Biochemist: The target is a bacterial SnoaL-like domain-containing protein.

Target sequence: MSGANQARETIRAFWNVMFQERDPQRAHDELLGATYTQHNPDVPDGKEGFITLFPQMLAALPDFSSEIKRIVVEGDHAVVHHHFRMTADPADLGSACVDIFRFDTDGRIVEHWDVIQPVPAEAANGNTMF

Starting minibinder sequence: NREELSEEFLKLLADSLRKYVRATKNIDLSDPDDRKKFRKIKKEYKEEFFNLFVDFKKKIDDVDDDDDDDDDFNIAYPIFRIFKRIIFMRDIR

Co-folded model of the target and the binder:
Amino acid sequence: MSGANQARETIRAFWNVMFQERDPQRAHDELLGATYTQHNPDVPDGKEGFITLFPQMLAALPDFSSEIKRIVVEGDHAVVHHHFRMTADPADLGSACVDIFRFDTDGRIVEHWDVIQPVPAEAANGNTMF
Amino acid sequence: NREELSEEFLKLLADSLRKYVRATKNIDLSDPDDRKKFRKIKKEYKEEFFNLFVDFKKKIDDVDDDDDDDDDFNIAYPIFRIFKRIIFMRDIR
């Protein structure tokens, strides 16, 4: 399997395990590498930071959801554009998020960045952020 | 106990976010009157959000027995910062 195809498979598995199965322990055990460097300043670093935060965050937000819009892979990095919501309220427009992941040679996630922008009610161009 | 307080706090944060979303869903930022309304709603929500944290901190301090010898990491603090960041991003726009 090509490295790009492996990266896409890992990302889709990560989304499924985290947000459909809601099983961050399994994501930690099966999809993260030996290290996990976190660049989001609101999230504790490392694999320990991941497993300390995400079980409680998902439990507190039972309706948290995310839909992948596109994945772009270059080398050992992937960029994931997705739309997430913290509630099931129809009025919740959610946020656009861009995650960047780096992979080890086994295709496991070892590094993460993100940027987040709330979805506005109206846009100057009349398009969605997706 | 500490775990129960953290769960209650996170539920209150989520409830507060849902109220803010409902209060702002029809705001048209191209309209000057709506911009003023939006600023007022944001100010009120920021006050509510901060007060929830202050109340939570007081409750945690009251049950903290200092048996850990550290600053007592509580996962609610990173989650609180994430909610705060989402609110401020709407302010920066």

Structural biologist: All structures and binding outcomes here are a model's predictions, not experimental measurements.

Biochemist: What does I87Q do in the binder's third helix?

Structural biologist: It ranks worse than the starting sequence, which remains the parent. Neither is placed reliably on the target, so contacts cannot explain the cost of trading a hydrophobic side chain for an amide.

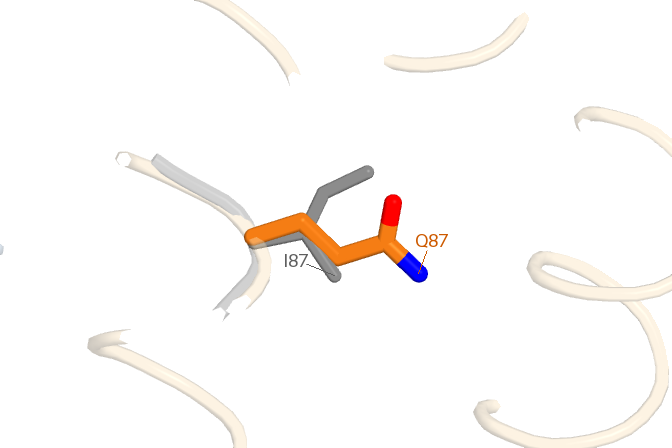
The I87Q site, with no target residue near enough to draw; close-ups show old side chains in gray, new ones in orange and target residues in blue. Throughout, dashed lines are the polar contacts of just the one model drawn; only those that persist from model to model count as bonds in the text.

Biochemist: What about L10F, I79E, M89L and R93S together?

Structural biologist: Predicted affinity is lower, so the parent sequence stays. The variant enlarges a side chain in helix 1, adds an acid to helix 3 and alters the tail, but still has no dependable binding mode to interpret.

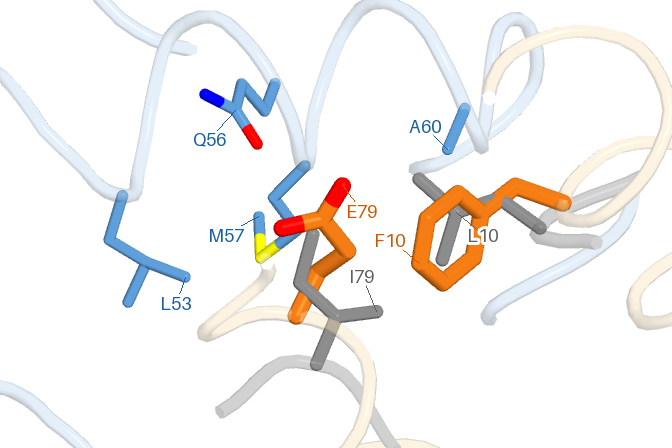
I79E and L10F, with target Leu53, Gln56, Met57 and Ala60.

Biochemist: And K25A, in helix 1?

Structural biologist: This change is expected to enhance affinity and enters the parent sequence. The binder now adopts a defined position, with its Ala25 grazing target Ala91. A methyl group probably fits beside that target loop more easily than a long, charged lysine.

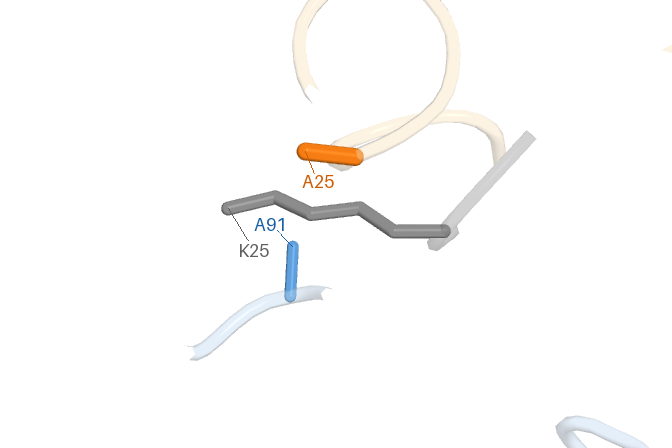
K25A beside target Ala91.

Biochemist: How do F73M and F83A fare?

Structural biologist: They rank worse and are dropped. In the parent's helix 3, Phe73 rests against target Pro44 and Thr52, and Phe83 against target Leu61 and Met86. Without these rings the placement becomes uncertain, perhaps through lost hydrophobic packing at either site.

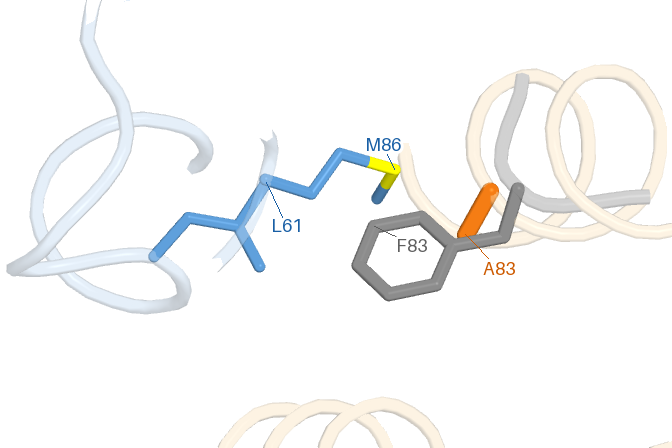
F83A, with target Leu61 and Met86.

Biochemist: What happens with L10V?

Structural biologist: Predicted affinity is about the same, and the parent sequence keeps Leu10. Leucine sits against target Ala60, whereas the shorter valine only brushes it and Gln56. New contacts may compensate: binder Arg18 hydrogen-bonds to the target's Ala60 backbone, binder Arg81 forms a salt bridge with target Asp42, and binder Ile82 meets target Met57.

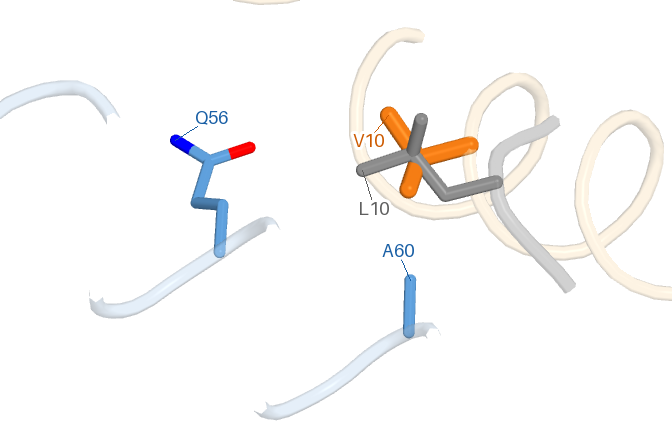
L10V, with target Gln56 and Ala60.

Biochemist: And F73W with F83Y?

Structural biologist: The pair is expected to hurt, so both phenylalanines stay. Although the replacements are aromatic, the binder loses its defined position. The surfaces around target Pro44 and Leu61 may poorly accommodate a larger ring or an added hydroxyl, but the effects cannot be separated.

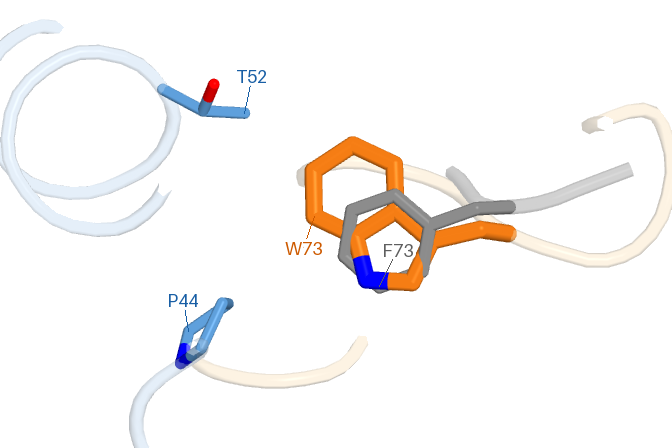
F73W laid onto the parent's pose, with target Pro44 and Thr52.

Biochemist: What about R18K, F73M, I82V and R90L?

Structural biologist: This variant ranks far worse and is discarded. In the parent, Arg18 skims target Thr87, Phe73 meets target Pro44 and Thr52, and Ile82 lies against target Asp42 and Leu53; binder Arg90 has no steady partner. The variant cannot be placed reliably. Reduced packing from helix 3 is plausible, though no single change can be blamed.

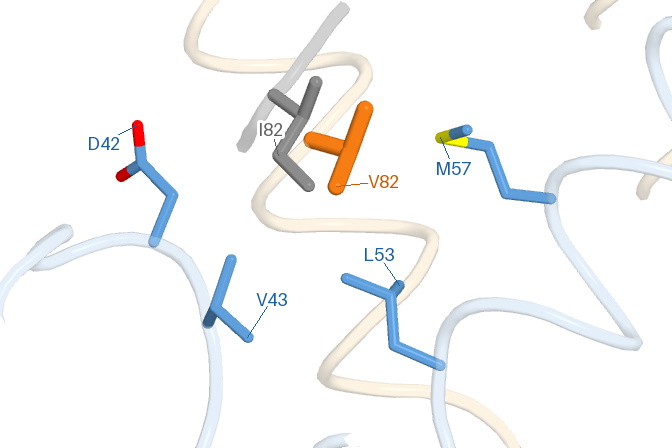
I82V, with target Asp42, Val43, Leu53 and Met57.

Biochemist: How does L10K compare?

Structural biologist: Predicted affinity is far lower, so binder Leu10 stays. Its contact with target Ala60 gives way to an uncertain binding mode. Since valine is tolerated, the likely problem is lysine's charge or length against the target helix.

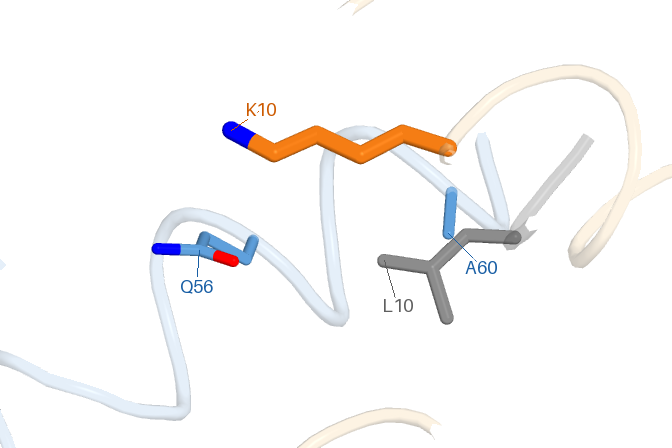
L10K, with target Gln56 and Ala60.

Biochemist: And R18K, V21A, P78F and R85V?

Structural biologist: They are expected to reduce affinity sharply, and none is kept. Besides Arg18's light contact, the parent has Val21 against target Asp89, Ala91 and Asp92, Pro78 against target Pro44, and Arg85 salt-bridged to target Asp42. No convincing complex remains. Lost charge pairing, reduced loop contact or crowding by phenylalanine could each contribute.

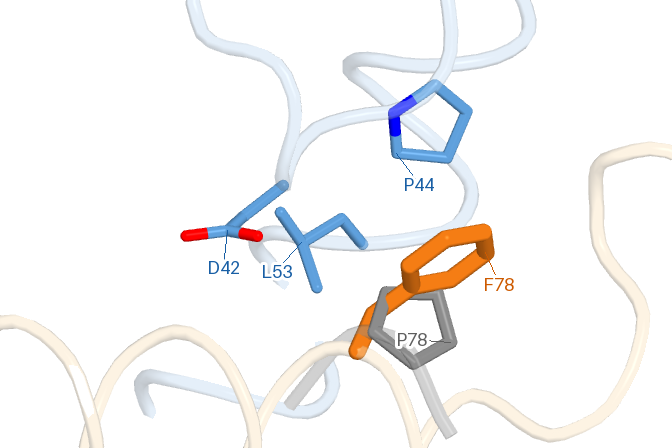
P78F, with target Asp42, Pro44 and Leu53.

Biochemist: What does N1G do?

Structural biologist: The ranking is essentially unchanged, and the parent sequence stays. Neither residue at the binder's tip steadily contacts the target. Elsewhere, binder Arg81 gains a salt bridge to target Asp42, while binder Met89 loses touch with target Ile116.

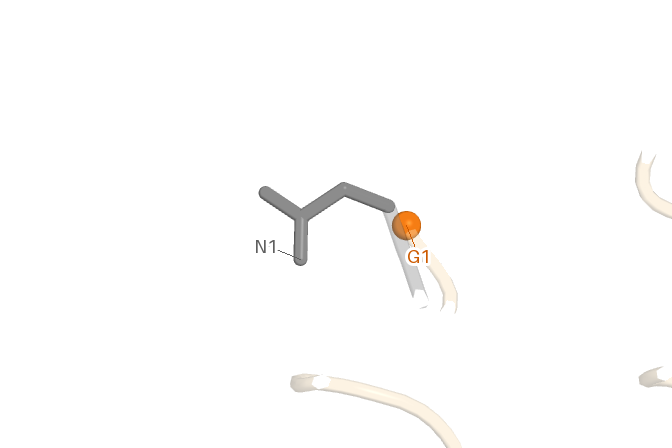
N1G, with no target residue near enough to draw.

Biochemist: And P78S, in helix 3?

Structural biologist: Predicted affinity is far higher, making this the new parent sequence. Proline rests on target Pro44, while serine only lightly touches target Asp42, Pro44 and Leu53; binder Ile82 also gains contact with target Met57. Those contacts hardly explain so large a gain. Proline lacks a backbone amide hydrogen and can distort helices, so replacing it may let helix 3 settle better.

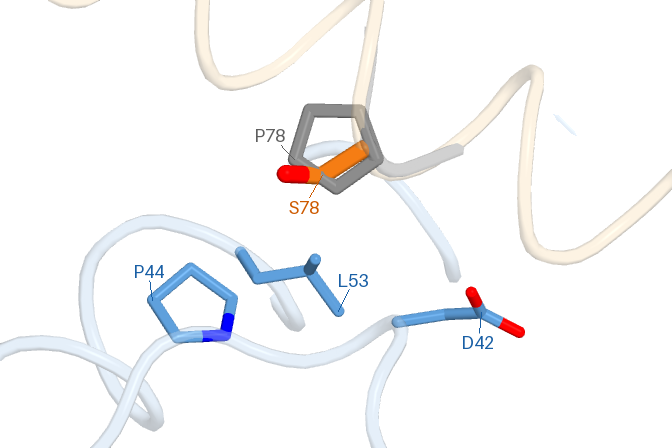
P78S, with target Asp42, Pro44 and Leu53.

Biochemist: What about L10T, R22H, R81N and I82L?

Structural biologist: Together they are expected to help, and all are carried forward. Where binder Leu10 only grazes target Gln56 and Ala60, Thr10 sits against both and hydrogen-bonds to Gln56. That glutamine also gains hydrogen bonds with binder Ser6 and packing with binder Glu7.

This network may outweigh the losses. Binder His22 and Asn81 give up the arginines' salt bridges to target Asp89 and Asp42, respectively, and binder Leu82 keeps contact with target Asp42 and Met57 but not Leu53. No change can be credited alone.

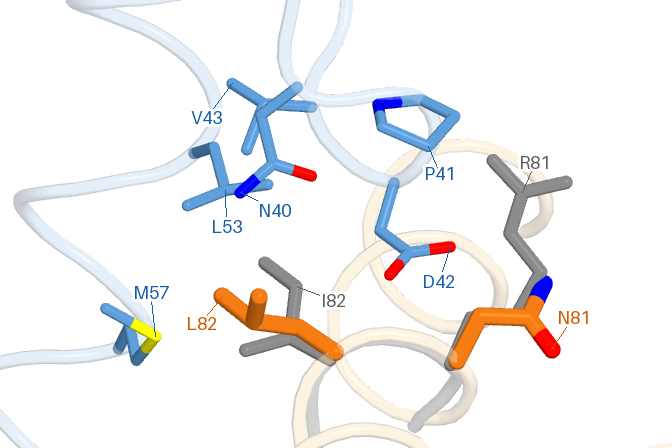
I82L and R81N, with target residues including Asp42, Leu53 and Met57.

Biochemist: How do K11P, L17I, I79L and L82M fare?

Structural biologist: They rank far worse, leaving the parent sequence in place. Binder Pro11 loses lysine's contact with target Ala60, and binder Ile17 retains target Met86 but loses Thr87. Binder Ser6 and Glu7 also release target Gln56. Helix 3 holds up: Leu79 keeps isoleucine's partners, target Leu53, Gln56 and Met57, while binder Met82 adds target Leu53. I suspect proline disrupts helix 1, though this variant does not isolate it.

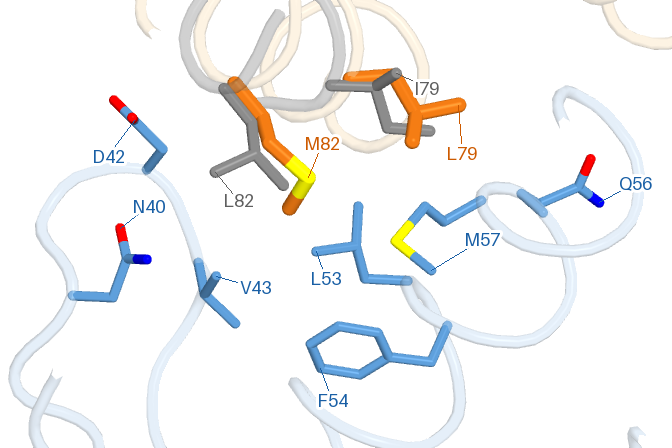
L82M and I79L, with target residues including Asp42, Leu53, Gln56 and Met57.

Biochemist: What does I87Q do in the current parent sequence?

Structural biologist: It ranks about the same and is not adopted. Neither side chain has a steady target partner. Binder Phe83 gains contact with target Met57, while binder Leu17, Asn81 and Leu82 lose target Thr87, Asp42 and Met57, respectively. The same change ranks worse in the starting sequence, so its effect seems to depend on context.

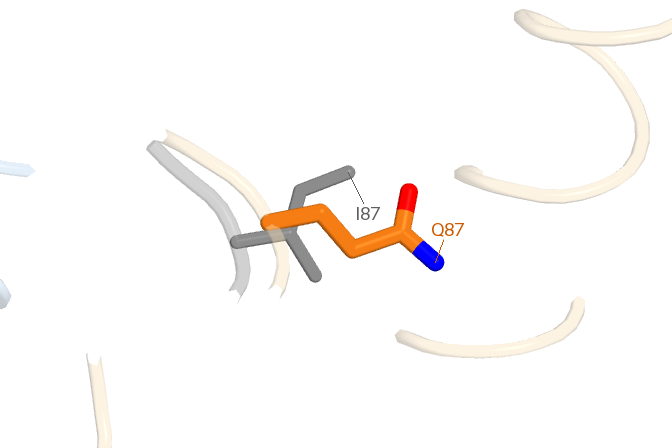
I87Q, with no target residue near enough to draw.

Biochemist: And L17V with N81K?

Structural biologist: Predicted affinity is higher, and both join the parent sequence. Binder Val17 keeps leucine's contact with target Met86 but not Thr87. Binder Lys81, like asparagine, lies against target Asp42; its positive charge may suit that acid, although no salt bridge appears. Target Met57 now meets binder Phe83 instead of Leu82. However, binder Val21 loses target Ala91, and binder Asp28 approaches the similarly charged target Glu122, so the contacts explain the gain only partly.

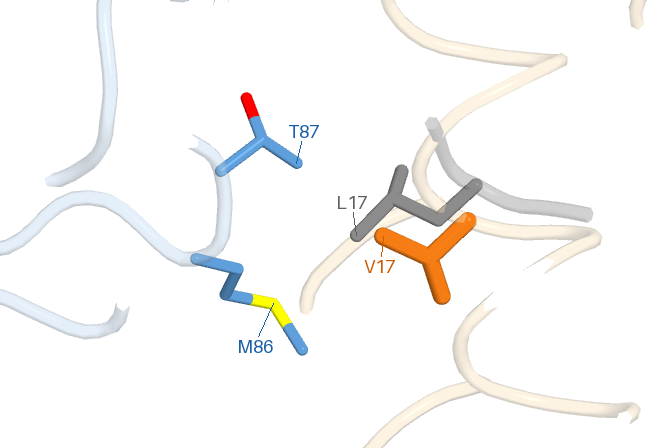
L17V, with target Met86 and Thr87.

Biochemist: What about F83L with R85Y?

Structural biologist: They are expected to reduce affinity and are not kept. Binder Phe83 spans target Met57, Leu61 and Met86, whereas leucine reaches only Met86. Binder Tyr85 loses arginine's salt bridge and merely skims target Asp42 and Ile116. Either loss could matter, and new contacts from binder Ala14 to target Leu61 and binder Leu82 to target Met57 apparently do not compensate.

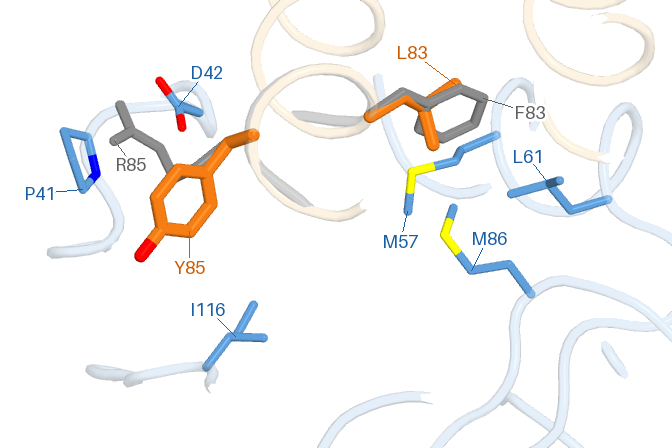
F83L and R85Y, with target residues including Asp42, Met57, Leu61, Met86 and Ile116.

Biochemist: Which sequence ranks best overall?

Structural biologist: The one carrying L10T, L17V, R22H, K25A, P78S, R81K and I82L relative to the start. It ranks far better than the starting sequence, and its interface is predicted with confidence.

Final sequence: NREELSEEFTKLLADSVRKYVHATANIDLSDPDDRKKFRKIKKEYKEEFFNLFVDFKKKIDDVDDDDDDDDDFNIAYSIFKLFKRIIFMRDIR

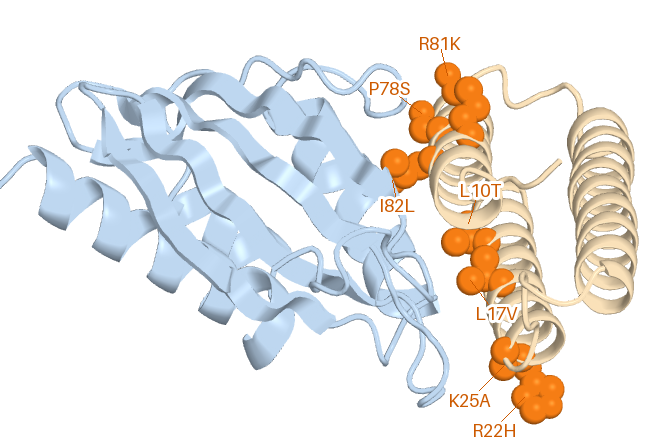
The final complex, with the target pale blue, the binder pale orange and side chains that differ from the start as orange spheres.

Biochemist: What does this target want from a binder?

Structural biologist: The predictions favor hydrophobic packing from helices 1 and 3, bordered by polar contacts. Binder Ile79, Phe83 and Ile86 cover a patch including target Leu53, Met57, Leu61, Phe84 and Met86, with binder Val17 and Met89 extending the coverage. Positive side chains at binder positions 81 and 85 appear to suit target Asp42, while hydroxyl groups at positions 6 and 10 can hydrogen-bond to target Gln56.

The clearest single-change evidence favors a small alanine at binder position 25 and serine over proline at 78, and argues against lysine at 10. Combined changes suggest, less firmly, avoiding proline within helix 1 and keeping the binder's Val21, Phe73, Phe83 and Arg85.